Student: The target is a prolyl 4-hydroxylase alpha subunit domain-containing protein from Smittium.

Target: MEEYDGEWPVLNFYGDKSADAVSKSPVLCELAPNQIYTIDNFLTDKQCKDFIKIIETEINRDPEKAQIVPSKKPGYAFRNNYRISYNSTGLASELWHQTGLKKIVSENIKIVGKDPIGLHENIRLYKYSPGQKFGKHYDDHLFNYQGKRTEYTLLIYLNDLEDYISETGTEEATSYPSNPASNKQEKAKNKDLIKKNRSKPSASTPVSSKKSGCGGETVFYSSKPFYQLSVKPKGGMLLLHKHGADCLIHEGRKVAQGIKYVLRSDVLYE

Starting nanobody, numbered sequentially: QVQLQESGGGLVQAGGSLRLSCAASGSIVERHMVGWYRQAPGKQREFVAISHRVATIYAGSVKGRFTISRDNAKNTVYLQMNSLEPEDTAVYYCNVKKGSTHYWGQGTQVTVSA

Structure prediction before any mutation:
């Protein structure tokens, strides 16, 4: 596994004393007990932008190599986003120790008989352009270089998709092609806010069906109990979700507009 | 104390639509998990839809037919219910979860006739 030969963004314990940093304290939310958690304001806007610069620089060295080729094998989820991957025990250590993450996870995200011990050294950086997705799948346990096992997937959303809608980026990604997938995207957007405009607009409250979402949500599906949970990407927000035997099926929904940037690691327990 | 007031329930034929509203006291809707639960006669209360900042959760039985939304300025949560079925007949309760404590409205009856 390749090591990153540049410098990672400087990470501070969330006591960054600038006025902007003080007003955006990390906020933990339990969305589903023992399954799904978010931490708002985990990274600053500057830290997120610095990671995005790394992603763009490294993808642009060889964009074709960076793009995942969807597998045709049975049982493999469709995936066509850009990915770069590096081993960095240094960044994993700084994310764990210098951000307040260790304390938040240790106090709030418990596994009986185990303690959280750090992050996996394999840092994955993702870019999803319009049309790109990661189909329904499960995440399995990983083992680090010391043989310790992961129990949670860690994602950091690096931006709001709405901030990355580009007028000049349309040549690569936003000319809606004449293929059927583009038509489904338009119909999906149309259905987001109004199930059945056919609910008789003259007889019911008009629904603002023309408002488009950017897509790109992380969506979880539970069968027992039966539910669907959708998480909208928000810059600087960390998402933790259980993986392995208790993992919910989930997907990265197709990006309709804007760009989604994500950092991934995983939380080790023992 | 959190006070919740539901409105918008009623009688509707199968395939029809209703929109429920829940007005909350204070500025609570933006900061907490808010949503809708329902209880049919003889059954346990079950969640229907929950909204929190960046997350939306739907019970599988209503996904695609029901839409939760909120207006933070009005401190109000909505449930748009489309393609209603007789099995959706229940008392619908607004809920706010503040910490580990749940606050409930009085409920509004929704009845879907065949």
């Amino acid at each position: 596994m390749e090591e990153y030969d540049g410098e990672w963004p400087v990470l501070n314990f969330y006591g960054d004393k600038s006025a902007d940093a003080v007003s955006k304290s990390p906020v933990l939310c339990e969305l589903a007990p023992n399954q799904i958690y978010t931490i708002d304001n985990f990274l600053t806007d500057k830290q997120c932008k610095d990671f995005i610069k790394i992603i763009e620089t490294e993808i642009n060295r060889d964009p074709e190599k960076a793009q995942i080729v969807p597998s045709k094998k049975p049982g493999y989820a469709f995936r066509n986003n850009y990915r770069i991957s590096y081993n960095s025990t240094g960044l994993a250590s700084e994310l764990w120790h210098q951000t307040g993450l260790k304390k938040i996870v240790s106090e709030n995200i418990k596994i009986v008989g185990k303690d959280p011990i750090g992050l996996h050294e394999n840092i994955r950086l993702y870019k999803y352009s319009p049309g790109q997705k990661f189909g329904k799948h499960y995440d399995d346990h990983l083992f680090n270089y010391q043989g310790k096992r992961t129990e949670y997937t860690l994602l950091i959303y690096l931006n709001d998709l709405e901030d990355y809608i580009s007028e000049t980026g349309t040549e690569e990604a936003t000319s809606y092609p004449s293929n059927p997938a583009s038509n489904k995207q338009e119909k999906a957007k149309n259905k987001d806010l109004i199930k059945k405009n056919r609910s008789k607009p003259s007889a019911s409250t008009p629904v603002s069906s023309k408002k488009s979402g950017c897509g790109g949500e992380t969506v979880f599906y539970s069968s027992k109990p039966f539910y669907q949970l959708s998480v909208k990407p928000k810059g600087g927000m960390l998402l933790l979700h259980k993986h392995g035997a208790d993992c919910l099926i989930h997907e990265g929904r197709k990006v309709a507009q804007g760009i989604k940037y994500v950092l991934r690691s995983d939380v080790l327990y023992e | 104390q959190v006070q919740l007031q539901e409105s918008g329930g009623g009688l509707v034929q199968a395939g029809g639509s209703l929109r429920l509203s829940c007005a909350a006291s204070g500025s609570i809707v933006e900061r907490h998990m808010v949503g809708w639960y329902r209880q049919a006669p003889g059954k346990q209360r079950e969640f229907v839809a929950i909204s929190h900042r960046v997350a939306t959760i739907y019970a599988g039985s209503v996904k695609g037919r029901f839409t939760i939304s909120r207006d933070n300025a009005k401190n109000t949560v909505y449930l748009q219910m489309n393609s209603l079925e007789p099995e959706d007949t229940a008392v619908y309760y607004c809920n706010v979860k503040k910490g580990s404590t749940h606050y409930w409205g009085q409920g509004t009856q929704v009845t879907v006739s065949a």

Tutor: All structures and outcomes here are computed rather than measured, with each effect resting on a model's assessment of the interface.

Student: Binder T56 forms a backbone hydrogen bond with target S230, and binder K97 grazes target E30. Briefly, how does T56D/K97E change binding?

Tutor: It erodes predicted binding severely, and the model cannot place the binder reliably. Both mutations add negative charge, and repulsion from target E30 may contribute, but their effects can't be separated. The starting design remains the reference.

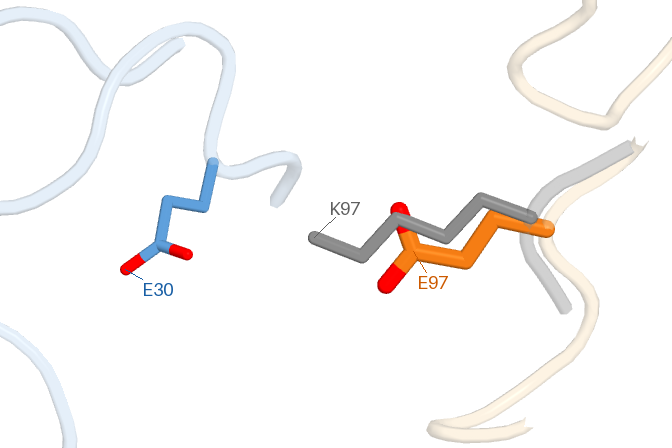
K97E overlaid on the reference pose near target E30, with the old side chain gray, the new one orange and the target blue. Dashes in these pictures mark polar contacts in a single prediction; the description keeps to bonds found in a majority of the models.

Student: Binder V54 bonds to target K232 backbone to backbone and rests against K232, K234 and M237, while binder T56 pairs with target S230. Following V54P/T56I, how does the variant compare with the reference?

Tutor: It is predicted to bind far worse, with no dependable placement. Proline lacks a backbone NH and constrains the chain, so it may disrupt the pairing, though isoleucine could share the blame.

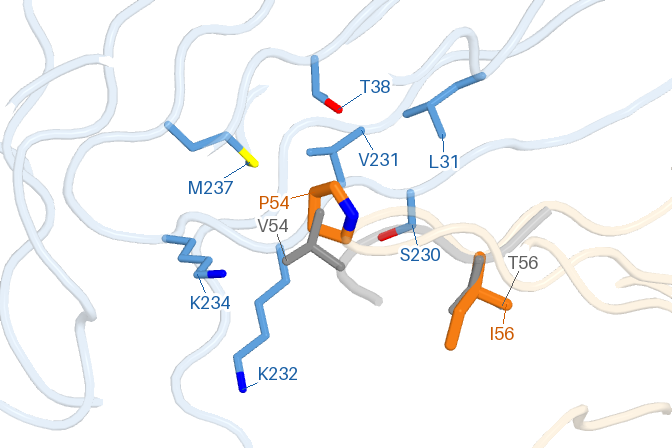
V54P/T56I overlaid on the reference pose beside target S230, K232 and M237.

Student: Binder H52 and A55 lie against target C29 and L31, respectively. I'm worried H52M/A55Y might wreck binding. Should I be?

Tutor: Yes, binding is predicted to worsen greatly, and the binder's position becomes uncertain. Tyrosine may be too bulky for the space alanine occupies, although the methionine could matter too.

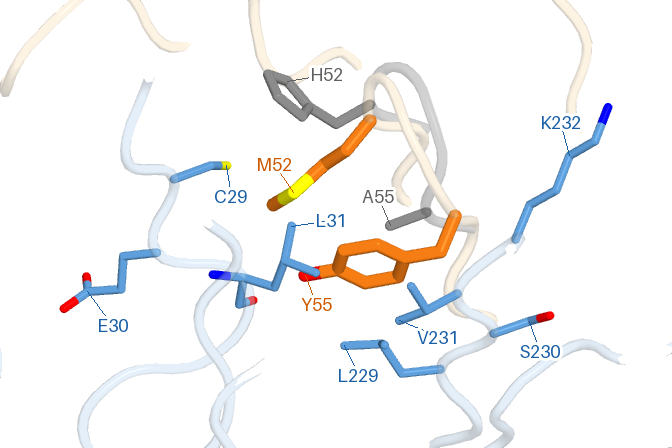
H52M/A55Y overlaid on the reference pose near target C29 and L31.

Student: Binder I57 touches target Y227 and L229, and binder Y58 shares a backbone hydrogen bond with target Q228. Estimate whether I57V/Y58F improves, impairs or maintains binding.

Tutor: It likely impairs binding, according to the prediction. Those contacts survive, but binder V54 stops packing against target K232. The smaller valine may fill its hydrophobic patch less well, though the contacts don't establish a cause.

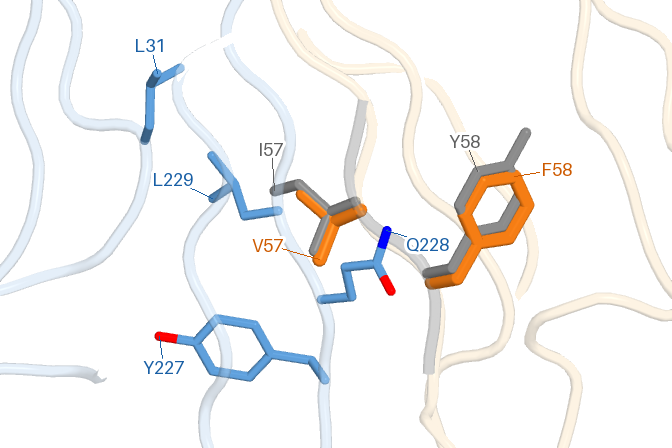
I57V/Y58F beside target Y227, Q228 and L229.

Student: Binder V54 meets target K232, K234 and M237, and binder I57 meets target Y227 and L229. Say what V54P/I57M does to the interaction.

Tutor: It loosens the modelled interaction drastically, leaving no convincing arrangement. Proline is again a suspect, but it again comes with another mutation.

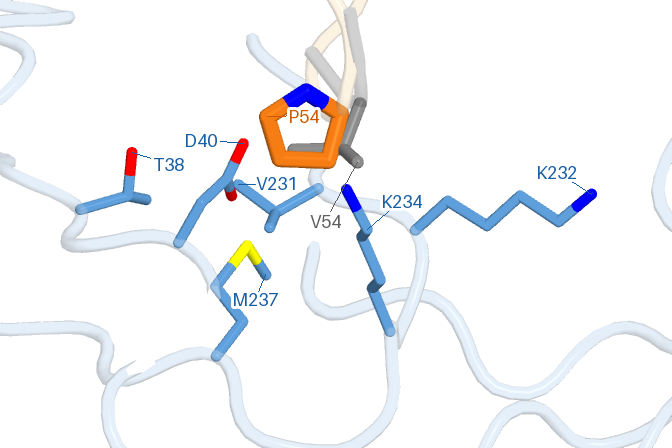
V54P near target K232, K234 and M237.

Student: Take that same valine by target K232 and isoleucine on target Y227 and L229. How does V54I/I57L change binding?

Tutor: It sharply erodes predicted binding, and no reliable complex emerges. Both mutations preserve hydrophobic character, so side-chain size or branching may matter at one or both sites.

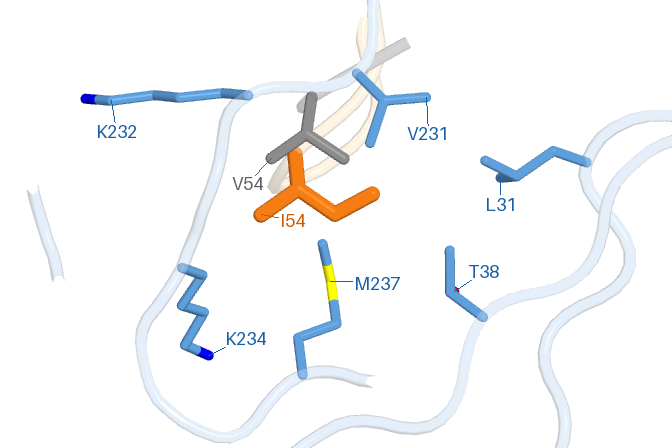
V54I beside target V231, K232 and M237.

Student: Binder I57 sits on target Y227 and L229, while binder A59 only brushes target F226 and Y227. Following I57W/A59R, how does the variant compare?

Tutor: It is predicted to bind better and becomes the reference. W57 keeps both contacts, reaches target L31 and hydrogen-bonds to its backbone, although binder H52 loses target C29. Binder R59 stays peripheral. The large indole ring and its NH offer a plausible explanation, but neither mutation is isolated.

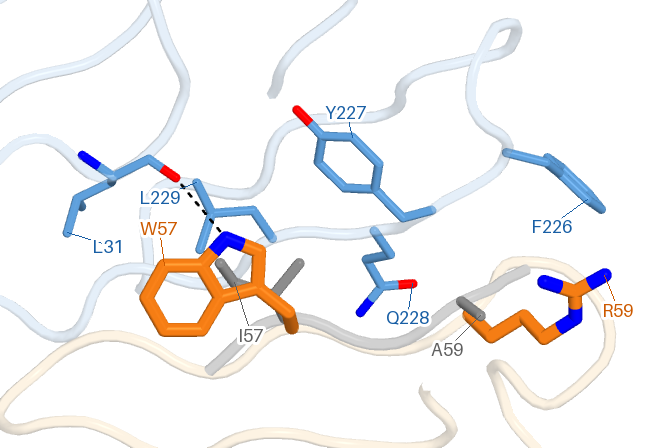
I57W/A59R with target L31, F226, Y227 and L229.

Student: Binder M33 has no lasting target contact, and binder Y58 pairs with the backbone of target Q228. Should I worry that M33L/Y58L might wreck binding?

Tutor: No, it is expected to enhance it, and both mutations join the reference. L33 still makes no steady contact, while L58 keeps the backbone bond and now nestles against target Q228. Leucine may fit there better than an aromatic ring, though L33 could help indirectly.

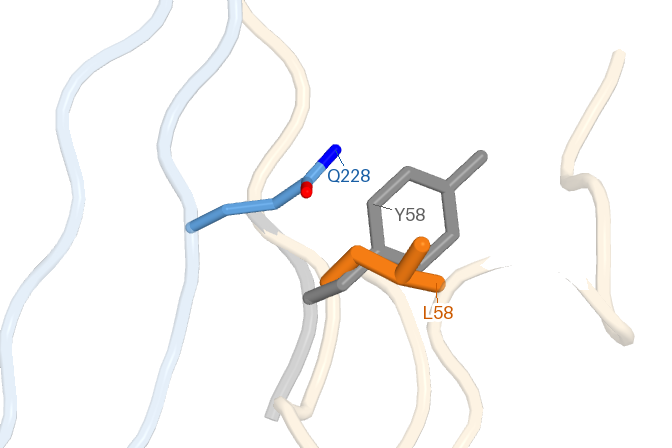
Y58L next to target Q228.

Student: Binder R53 forms a salt bridge with target D40 but lies near the positive K234. Binder V54 touches target K232, K234 and M237, and binder W57 touches target L31, Y227 and L229. Does R53N/V54Q/W57I improve, impair or maintain binding?

Tutor: It likely maintains predicted binding, so the reference stands. N53 hydrogen-bonds to target D40, and Q54 keeps valine's contacts while adding a bond to the backbone of target K232. I57 loses both interactions with target L31. The extra bond and relief of charge repulsion may offset the losses.

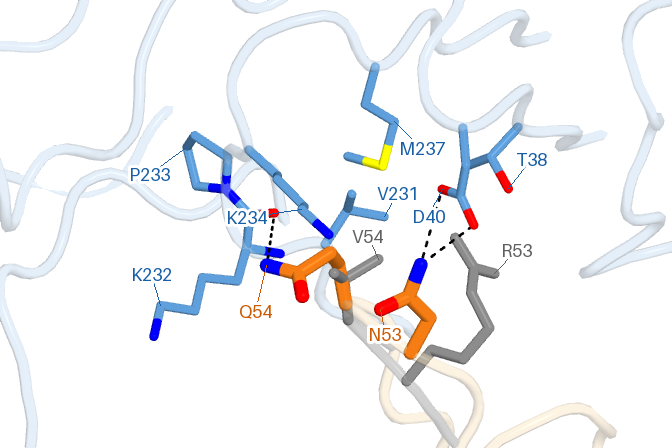
R53N/V54Q near target D40, K232 and K234.

Student: Binder A55 touches target L31, binder T56 pairs with target S230, and binder R59 skims target F226 and Y227. What does A55P/T56I/R59Y do to the interaction?

Tutor: It greatly loosens the computed interaction, with no trustworthy placement. Proline may distort the segment that runs along the target's strand, but T56I also appears in an earlier steep loss.

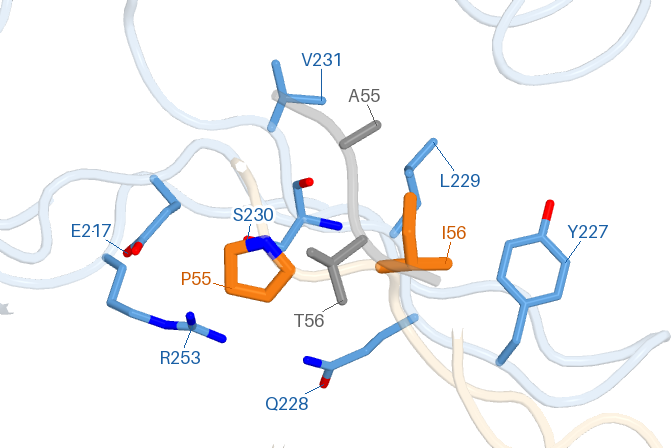
A55P/T56I overlaid on the reference pose along target L229, S230 and V231.

Student: Binder I28 has no consistent target contact, while binder W57 spans target L31, Y227 and L229. Explain briefly how I28K/W57I changes binding.

Tutor: It erodes predicted binding. I57 retains target Y227 and L229 but loses the packing and hydrogen bond at L31. Binder H52 picks up target L31, and binder K63 bonds to target Q228 and no longer sits near the like-charged K136, apparently without compensating. Losing tryptophan may be costly in this setting, although I28K could contribute.

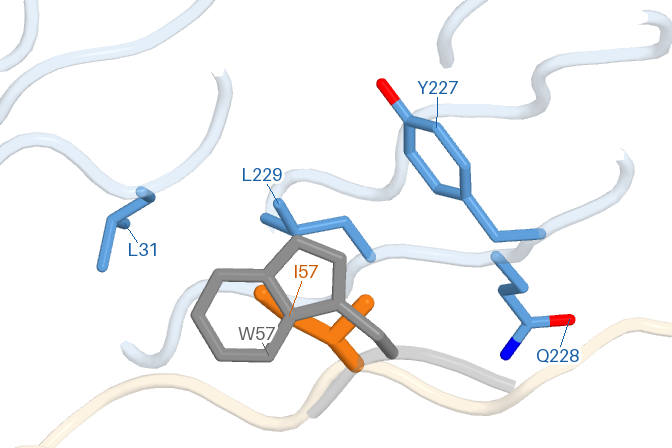
W57I beside target L31, Y227 and L229.

Student: Binder T56 and L58 pair with the backbones of target S230 and Q228, and the leucine also leans on Q228. Following T56P/L58G, how does the variant compare?

Tutor: It is predicted to bind far worse than the reference, and its position is unresolved. Proline removes a backbone donor, while glycine adds flexibility and removes packing, so together they probably undermine the strand pairing.

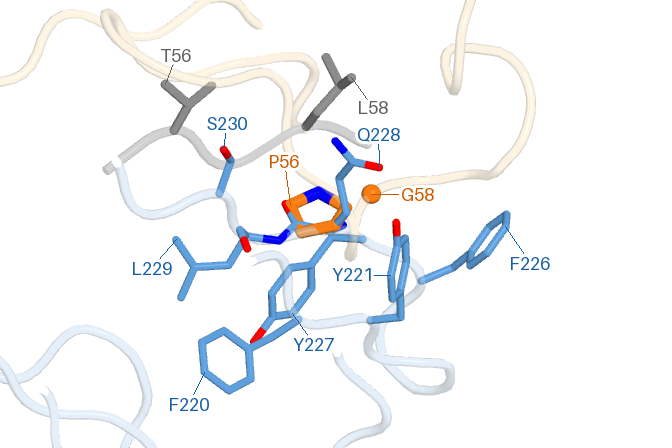
T56P/L58G overlaid on the reference pose along target Q228, L229 and S230.

Student: Binder R53 lies by target D40 and K234, binder V54 by target K232, K234 and M237, and binder W57 by target L31, Y227 and L229. I'm worried R53S/V54S/W57I might wreck binding. Should I be?

Tutor: No, it is predicted to enhance it, and this variant becomes the reference. S53 hydrogen-bonds to both target D40 and K234. S54 gives up packing against target K234 and M237 but adds a bond to the backbone of K232. This time I57 reaches target L31 as well as Y227 and L229. Binder L33 gains target C29, and binder K63 again trades proximity to target K136 for a bond to Q228.

Only the serines distinguish this variant from R53N/V54Q/W57I, which suggests that small polar side chains suit this patch of mixed charge.

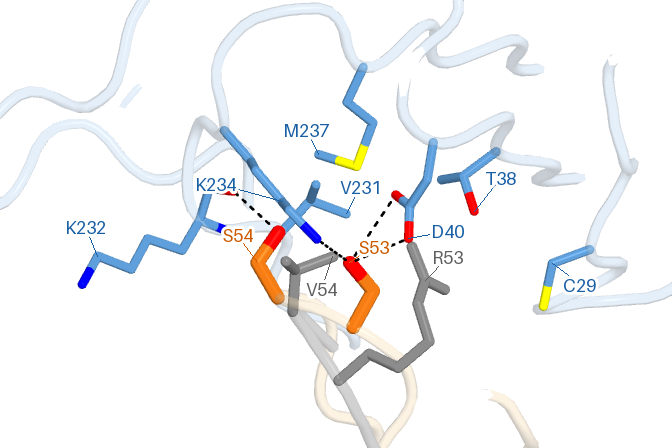
R53S/V54S with target D40, K232 and K234.

Student: Binder L58 pairs with the backbone of target Q228, and binder R59 lightly touches target F226 and Y227. Estimate whether L58F/R59I improves, impairs or maintains binding.

Tutor: It likely impairs modelled binding. F58 keeps the backbone bond, I59 grazes only target F226, and binder K63 loses its hydrogen bond to target Q228, which may explain the decline.

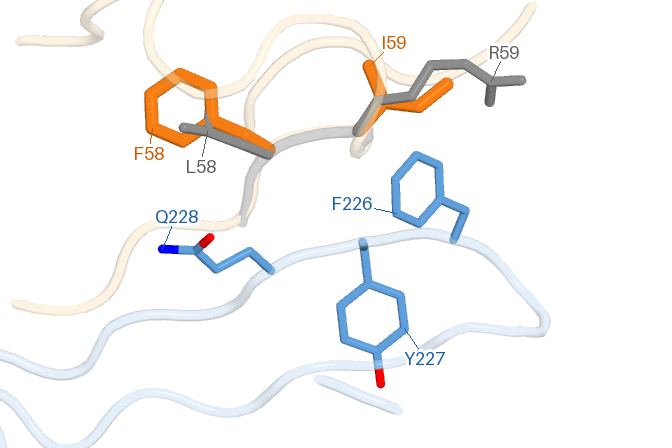
L58F/R59I near target F226, Y227 and Q228.

Student: Which design comes out best?

Tutor: The one carrying M33L/R53S/V54S/Y58L/A59R, with position 57 back to isoleucine. It is predicted to bind far better than the start, with a confidently modelled interface.

Its sequence: QVQLQESGGGLVQAGGSLRLSCAASGSIVERHLVGWYRQAPGKQREFVAISHSSATILRGSVKGRFTISRDNAKNTVYLQMNSLEPEDTAVYYCNVKKGSTHYWGQGTQVTVSA

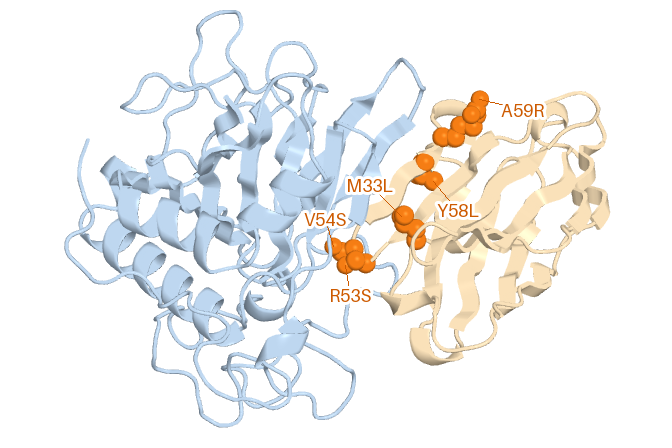
The final complex, with the target pale blue, the binder pale orange and side chains that differ from the start as orange spheres.

Student: What does this target want from a binder?

Tutor: The predictions favor a CDR2 region lying along the target's strand, with binder positions 54, 56, 58 and 60 making backbone hydrogen bonds to target K232, S230, Q228 and F226.

They favor small polar residues at binder 53 and 54, facing target D40, K232 and K234, and isoleucine or tryptophan at binder 57, covering target L31, Y227 and L229. Leucines at binder 33 and 58 help as a pair. The best design also keeps binder F47, H52, A55 and K63 against target Y227, C29, L31 and Q228, respectively.

They disfavor proline at binder 54 through 56, bulk at 55, replacing T56, valine, leucine or methionine at 57, and glycine or phenylalanine at 58. Each of those warnings comes from combined mutations, so individual blame remains uncertain.